Client: The target is an RNase III domain-containing protein from Trichoderma.

Target sequence: MSNQTVQDILQYQFRTPKLLEEALRAPGTDPTTTRQSPRAHGNKGLAMIGDAVLRLAVVDDGIIDGKTTQSCHQMCVAEISNIALSKTLKKWEIGQFVKLHPGQKGVITTGTGASTAEALVGAVWIDSDRDFTTVHRVIHNLDIASEFLHNGNHLCGKAETAVAA

Starting minibinder: DKEEKKIKKAIKKLDKKDQKKVEKLLKRFKKKKGVSPKVFAKIFRRQLKRVVSNKKGKKKYSKKLLKLILRLAEKIIKKR

Structure prediction before any mutation:
């Protein structure tokens, strides 16, 4: 499977490789899928899960760091908006592994880039059996909310030691 | 070739478990994967740190040794 590079980027090895494959499938890329099929949406289901988990992780990081709720909202815009997530996908050069619609060429759209980043997180959430510590680490490995790292260490799994405000 | 010999010497300064992990990681990235040397360096640095940070109660390796391994790995990837 050519997905080992993506797993290296995430620093996560999927137990169910099909979850990674689904996360990398842009909407509308399954030619055998009718419009009413769940697969017609591509990675959107995983992306919905990932969106929720990303928001939880960023807000969790902010509250532990002593930020106000207003600051946590601003951090979500900065770190997990469609524009921010698309930039993250480009930064890690994951786009080349995304399966696009056959008629689509060149650069993936901002929407597809964001959905793919979210779907990868959603896939880790499911594959890890809803292990927040694991998915939180993956989020930080993508440099999302990385400013909450102390001395180059991730805050994942040590939330009580990170509340120093 | 020279870089391959140098990185082998540097890797041998790691313990045997870490040698196997670093060698496996390097082999994976010597294959053309479509990622740039910049992305490779980020991934390799983080995975190298993860390999060495799980040891209790002591620093296992100098920053100089780890930077040398990273620099040599990046040169090898550029040449492929």
């Amino acid at each position: 499977m050519s997905n080992q590079t993506v797993q290296d980027i995430l620093q996560y090895q999927f137990r169910t490789p099909k979850l990674l494959e689904e996360a990398l499938r842009a909407p509308g890329t399954d030619p055998t899928t009718t419009r009413q099929s769940p697969r017609a949406h591509g990675n959107k289901g995983l992306a919905m899960i990932g969106d929720a988990v990303l928001r939880l992780a960023v807000v969790d990081d902010g509250i532990i760091d002593g930020k106000t709720t207003q600051s946590c909202h601003q951090m979500c815009v900065a770190e997990i908006s469609n524009i921010a997530l698309s930039k993250t996908l480009k930064k890690w050069e994951i786009g080349q592994f995304v399966k696009l619609h056959p008629g689509q060429k060149g650069v993936i759209t901002t929407g597809t880039g964001a959905s793919t980043a979210e779907a990868l997180v959603g896939a880790v959430w499911i594959d890890s059996d809803r292990d927040f510590t694991t998915v939180h680490r993956v989020i930080h490995n993508l440099d999302i909310a990385s400013e909450f790292l102390h001395n180059g260490n991730h805050l994942c799994g040590k939330a009580e030691t990170a509340v120093a405000a | 070739d020279k870089e391959e010999k140098k990185i082998k010497k540097a890797i041998k300064k790691l313990d045997k478990k870490d040698q196997k992990k670093v060698e496996k990681l390097l082999k994976r990235f010597k294959k053309k994967k479509g990622v740039s040397p910049k992305v490779f360096a980020k991934i390799f640095r983080r995975q190298l740190k993860r390999v060495v940070s799980n040891k209790k109660g002591k620093k296992k390796y100098s920053k100089k040794l780890l930077k040398l391994i990273l620099r040599l790995a990046e040169k090898i990837i550029k040449k492929r």

Consultant: The structures and binding effects are all computed estimates that experiments would have to confirm.

Client: How would I43N+Q47R change the binder's engagement with the target?

Consultant: It greatly weakens predicted engagement, so the start remains the working design. In the binder's third helix, I43 rests against target D8, I9 and W92, while Q47 touches target Q11 and hydrogen-bonds to D8's backbone. The variant has no reliable placement. Polar asparagine probably suits the greasy I9 and W92 poorly, though Q47R may share the blame.

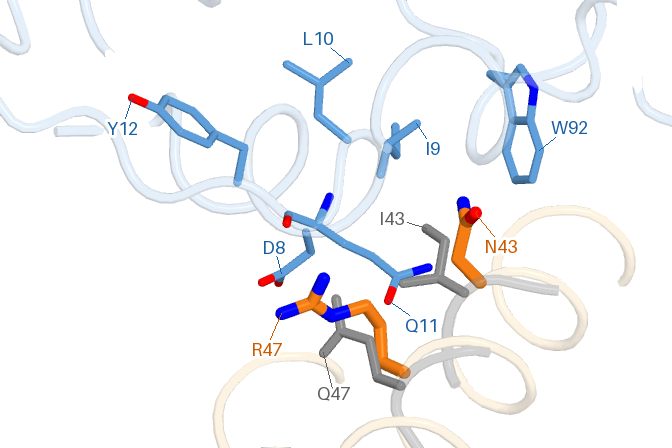
I43N+Q47R on the earlier pose near target D8, I9, Q11 and W92, with old side chains gray, new ones orange and target residues blue. Only one of the repeated predictions is pictured each time, with dashes for its possible hydrogen bonds; the text follows the consensus of the predictions, so the two can differ.

Client: True or false: G34R+R46K+Q47A+K49F changes binding very little.

Consultant: False; predicted binding improves, and this becomes the working design. Binder loop residue 34 keeps its backbone hydrogen bond to target Q96 and gains a side chain against F97. In the third helix, F49 reaches target V163. Binder K46 keeps the salt bridge to target D143 but loses the hydrogen bond to N141, and binder A47 gives up the one to target D8. The pose shifts, and binder R28 loses its packing against D8. The added packing may outweigh these losses, but no swap is isolated.

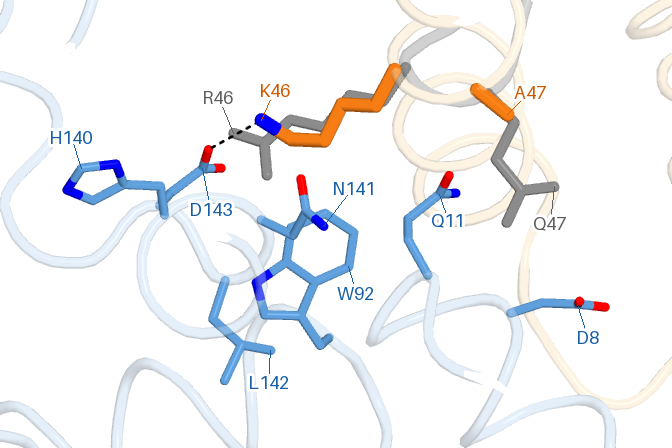
R46K+Q47A near target D8, Q11, W92, N141 and D143.

Client: Does I43Y+F49M strengthen or weaken the complex?

Consultant: It weakens the modelled complex severely and is discarded. Before this step, binder I43 lies against target D8 and I9, with a backbone hydrogen bond to Q11, and binder F49 meets target V163. Afterward, no convincing arrangement emerges. Tyrosine may be too bulky for isoleucine's place.

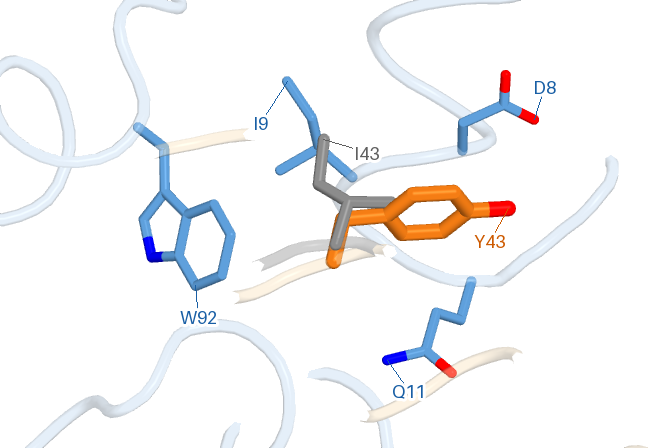
I43Y beside target D8, I9, Q11 and W92.

Client: True or false: I43L+F49M would boost affinity.

Consultant: False; predicted affinity falls sharply, so the working design stands. The same contacts are at stake, and again the binder finds no dependable pose. Leucine is as large as isoleucine but branches differently, so shape may matter. However, both steps include F49M, which could itself be responsible.

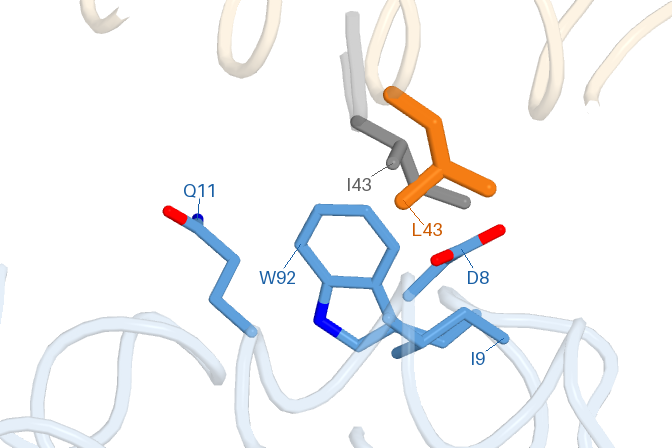
I43L beside target D8, I9, Q11 and W92.

Client: How would K32L+K56E change engagement?

Consultant: Predicted engagement weakens, and neither loop swap is kept. Binder K32 only grazes target Q4, whereas L32 settles against target T5. Binder position 56 goes from no lasting contact to brushing target K158. These contacts do not explain the decline.

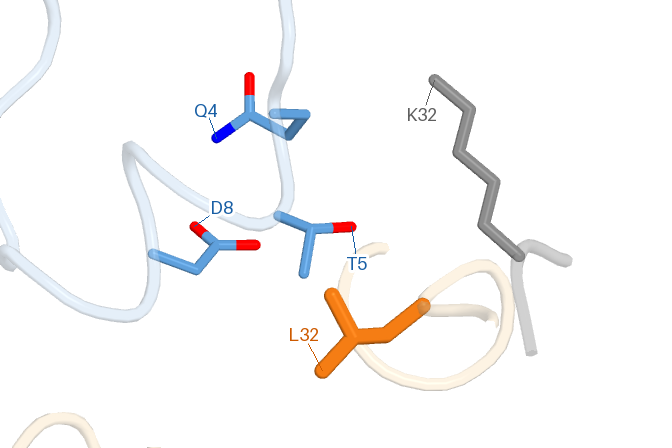
K32L near target Q4, T5 and D8.

Client: True or false: R34Q+V39I makes little difference to binding.

Consultant: False; computed binding deteriorates, so both are dropped. Binder Q34 still engages target Q96 and F97, and I39, in the third helix, touches target W92 and E93 as valine does. The pose shifts, though: binder K42 gains a salt bridge to target D143 while binder K46 leaves target W92. The larger isoleucine might nudge the helix, but its effect cannot be separated from losing arginine.

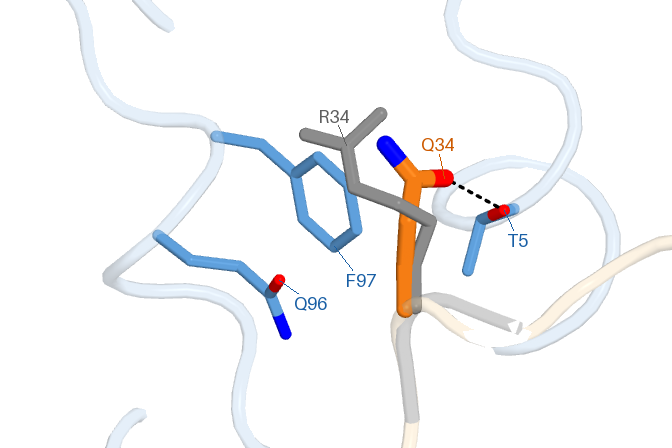
R34Q near target T5, Q96 and F97.

Client: Does K27S+S53N strengthen or weaken the complex?

Consultant: It strengthens the predicted complex, and both swaps join the working design. Neither binder position, 27 in the second helix or 53 in a loop, holds a steady target contact before or after. The pose shifts and binder R34 gains packing against target T5, so any benefit appears indirect.

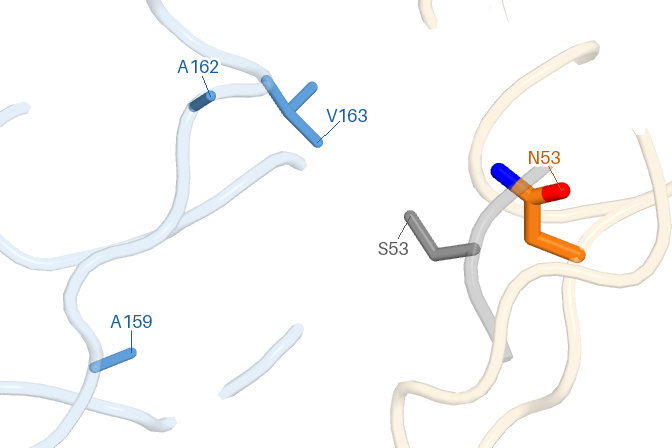
S53N with target A159, A162 and V163.

Client: True or false: F29R+R34Y+V39F+R50Y would raise affinity.

Consultant: False; expected affinity drops steeply, and the set is rejected. In the working design, F29 of the second helix covers target T5 and D8, binder R34 and V39 meet target F97 and W92 respectively, and binder R50 sits by the like-charged target R137. The variant cannot be placed with confidence. Any relief of that repulsion seems outweighed, perhaps by lost aromatic packing at 29 or crowding at 39.

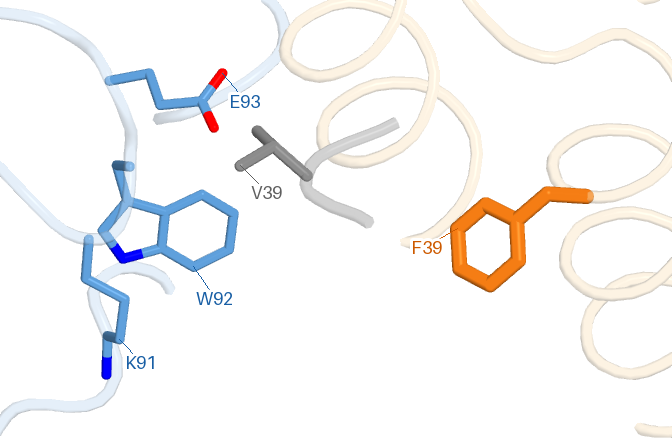
V39F laid onto the earlier pose, near target K91, W92 and E93.

Client: What would R28K+K46S+A47D do to engagement?

Consultant: It weakens modelled engagement greatly and is not kept. Binder R28 and K46 form salt bridges with target D8 and D143 respectively, while binder A47 skims target Q11. No credible pose survives the swaps. Serine is probably too short to reach D143, and the new aspartate may be repelled by D8.

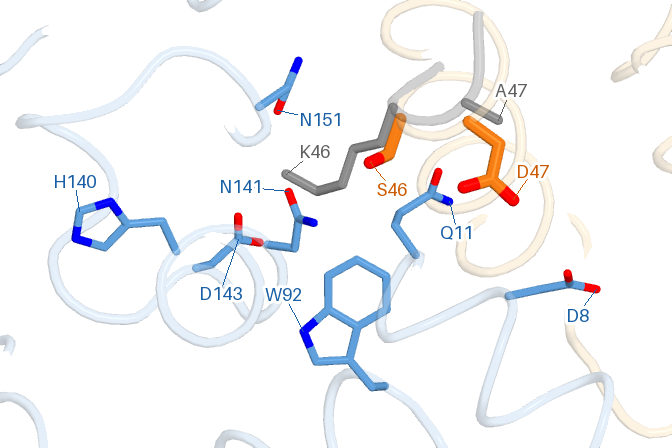
K46S+A47D laid onto the earlier pose, near target D8, Q11, W92 and D143.

Client: True or false: D1S+F29L+R34K leaves binding about the same.

Consultant: False; predicted binding worsens, so nothing carries forward. Binder position 1 has no stable contact either way. Binder L29 loses phenylalanine's contact with target T5 and D8, and binder K34 keeps target Q96 and F97 but lets go of T5. In the shifted pose, binder V35 meets T5 and F97, apparently without making up for the smaller side chains.

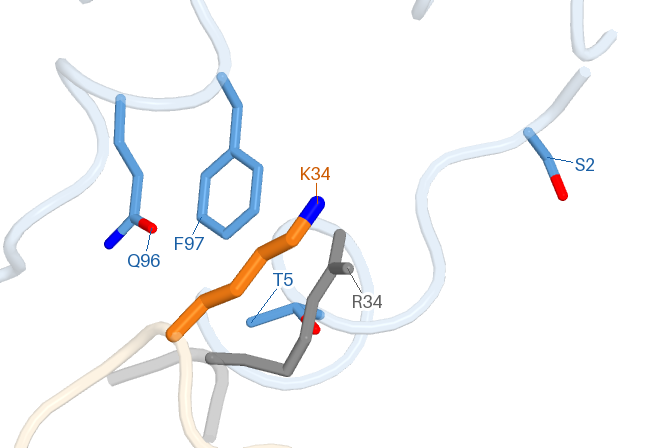
R34K near target T5, Q96 and F97.

Client: Does L25Y+F29Y+I43N+K46Y make the complex stronger or weaker?

Consultant: Far weaker in the prediction, and it is set aside. Binder L25, F29 and I43 all press around target D8, and binder K46 pairs with target D143. The variant lacks a trustworthy pose. Tyrosine cannot preserve that salt bridge, and I43N again puts a polar group at a hydrophobic spot, but the individual costs are unknown.

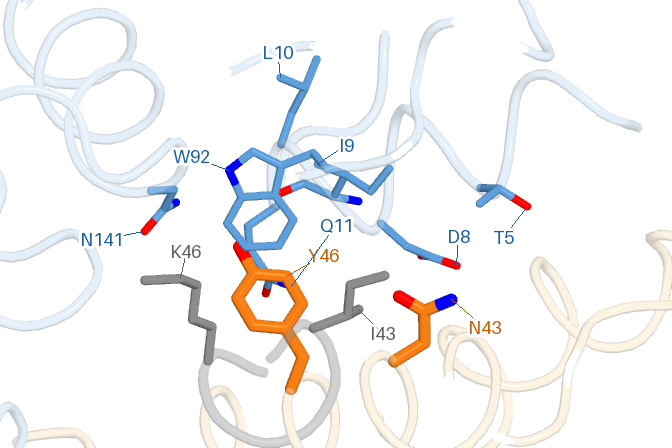
I43N+K46Y laid onto the earlier pose, near target D8, I9, W92 and N141.

Client: True or false: F29L+R34K+I43V would boost affinity.

Consultant: False; computed affinity goes down, and the working design stays. Binder L29 hardly reaches target D8, and binder K34 loses target T5. Binder V43 still contacts target D8 and I9 but loses the backbone hydrogen bond to Q11. The shifted pose adds contacts, including binder V39 with target I9. Unlike the earlier variants at 43, this one retains a pose, perhaps because valine branches like isoleucine, although the accompanying swaps differ.

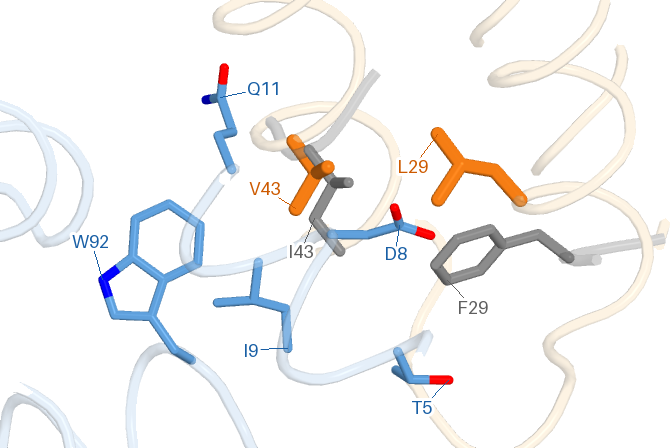
F29L+I43V near target T5, D8, I9 and Q11.

Client: How would F29E+S36K+A47V+F49Q affect engagement?

Consultant: Predicted engagement becomes much weaker, so the swaps are dropped. Binder loop residue S36 hydrogen-bonds to target E93 through both backbone and side chain, a geometry lysine is unlikely to copy. The step also removes the rings that meet target D8 and V163, puts a negative charge near D8, and enlarges the side chain by target Q11. With no reliable pose, the cause stays uncertain.

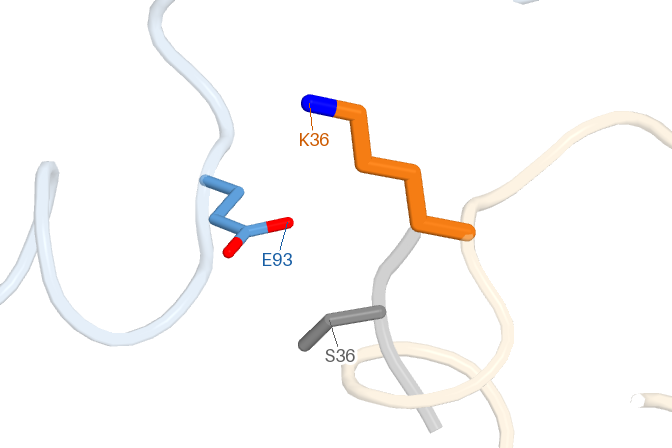
S36K beside target E93.

Client: True or false: S36H+F49V hardly alters binding.

Consultant: False; modelled binding deteriorates badly, and neither is kept. The hydrogen bonds to target E93 and packing against target V163 give way to no clear placement. Histidine, like lysine, may be too large to replace serine's close hydroxyl contact. Both steps also remove binder F49, however, so serine's importance is an inference.

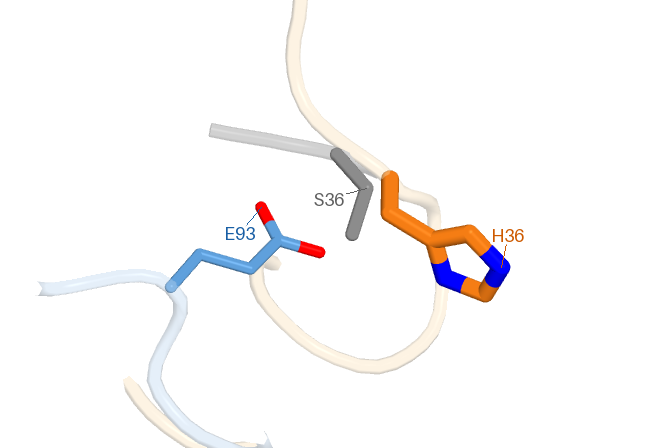
S36H laid onto the earlier pose, beside target E93.

Client: Does L25M+R28M+R34L+V39I strengthen or weaken the complex?

Consultant: It greatly weakens the predicted complex and is rejected. Beforehand, binder L25 and R28 engage target D8, binder R34 spans target T5, Q96 and F97, and binder V39 meets target W92 and E93. Afterward, the pose is unresolved. Removing both arginines sacrifices the D8 salt bridge and a long loop side chain, which plausibly contributes.

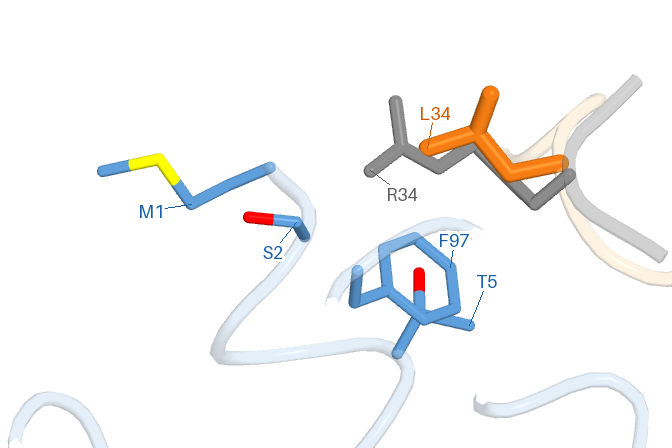
R34L near target M1, S2, T5 and F97.

Client: True or false: K32E+K63A+K67R would increase affinity.

Consultant: True, predicted affinity goes up, and this becomes the working design. Binder K32 has no steady contact, but E32 hydrogen-bonds to target T5 and lies against T5 and F97. Binder V35 gains target F97 and binder I43 gains target W92, while binder R34 leaves T5. In the fourth helix, A63 loses a glancing contact with target A162, and position 67 stays unengaged. Glutamate accepts hydrogen bonds well, making K32E the likeliest contributor, though it is not tested alone.

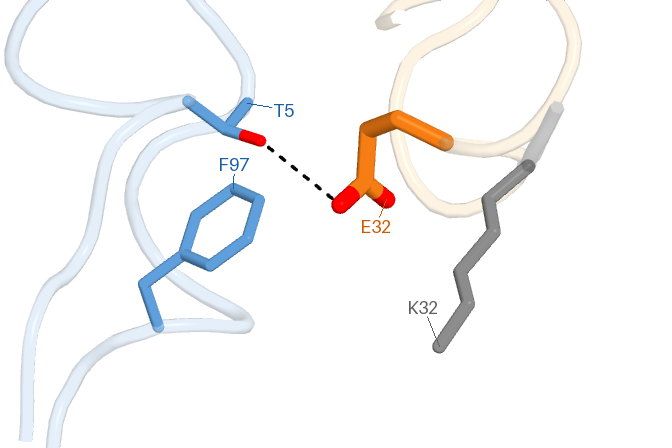
K32E beside target T5 and F97.

Client: How would L25Y+E32N+K42Q change engagement?

Consultant: It weakens computed engagement, so the working design holds. Binder Y25 touches target D8 as leucine does. The shorter binder N32 keeps the hydrogen bond to target T5 but loses the packing against T5 and F97. In the third helix, Q42 stays on target W92 and removes a like-charge pairing with target K91. That should help, so the lost packing at 32 may matter more.

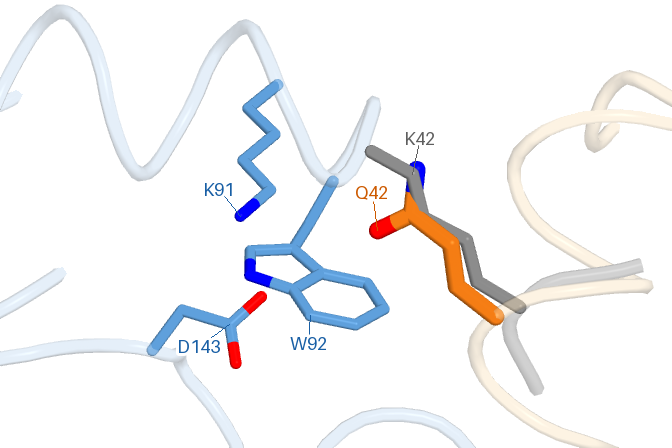
K42Q near target K91, W92 and D143.

Client: True or false: R28A+R34Y+I43E changes binding very little.

Consultant: False; predicted binding is far worse, and the swaps are discarded. Alanine cannot form binder R28's salt bridge to target D8, tyrosine replaces the arginine lying on target Q96 and F97, and glutamate takes isoleucine's place against target D8, I9 and W92. No dependable pose results. Burying a negative charge beside an aspartate is probably costly.

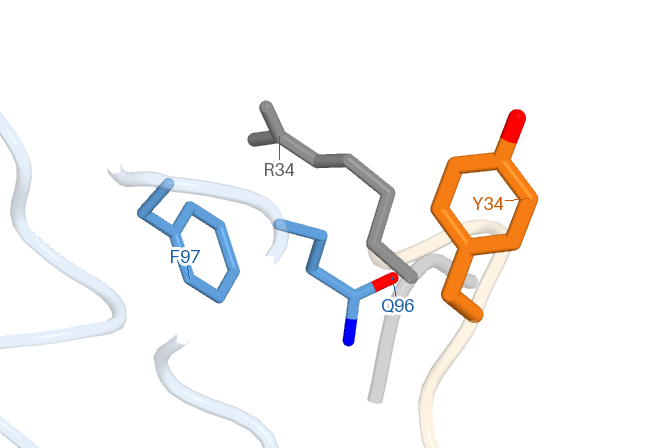
R34Y laid onto the earlier pose, near target Q96 and F97.

Client: Which design comes out best overall?

Consultant: The one carrying K27S+K32E+G34R+R46K+Q47A+K49F+S53N+K63A+K67R. It is predicted to bind far better than the start, with a confidently modelled interface.

Final sequence: DKEEKKIKKAIKKLDKKDQKKVEKLLSRFKKEKRVSPKVFAKIFRKALFRVVNNKKGKKKYSAKLLRLILRLAEKIIKKR

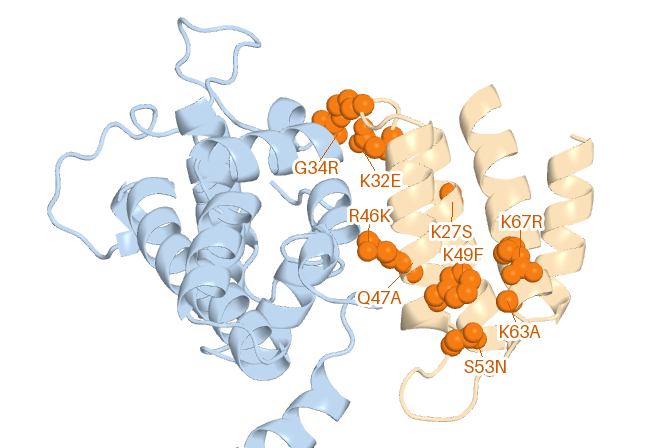
The whole final complex, with the target pale blue, the binder pale orange and side chains that differ from the start as orange spheres.

Client: What does this target want from a binder?

Consultant: The predictions favor compact, branched hydrophobic side chains in the third helix, with binder V39 against target W92 and binder I43 against target I9 and W92. Around target D8, they favor packing from binder L25 and aromatic F29, plus a salt bridge from binder R28. A long, positive side chain at binder 46 both lies on W92 and reaches target D143.

In the binder's loop, they favor glutamate at 32 for target T5 and F97, arginine at 34 for target Q96 and F97, and a small serine at 36 for target E93. Phenylalanine at binder 49 also looks worth keeping: every step replacing it fares far worse, although it is not among the final interface contacts.

They disfavor polar or bulky residues at binder 43, larger ones at 36 and 39, losing the ring at 29, and removing the salt bridges. Because every step combines swaps, these preferences are inferences from groups of changes.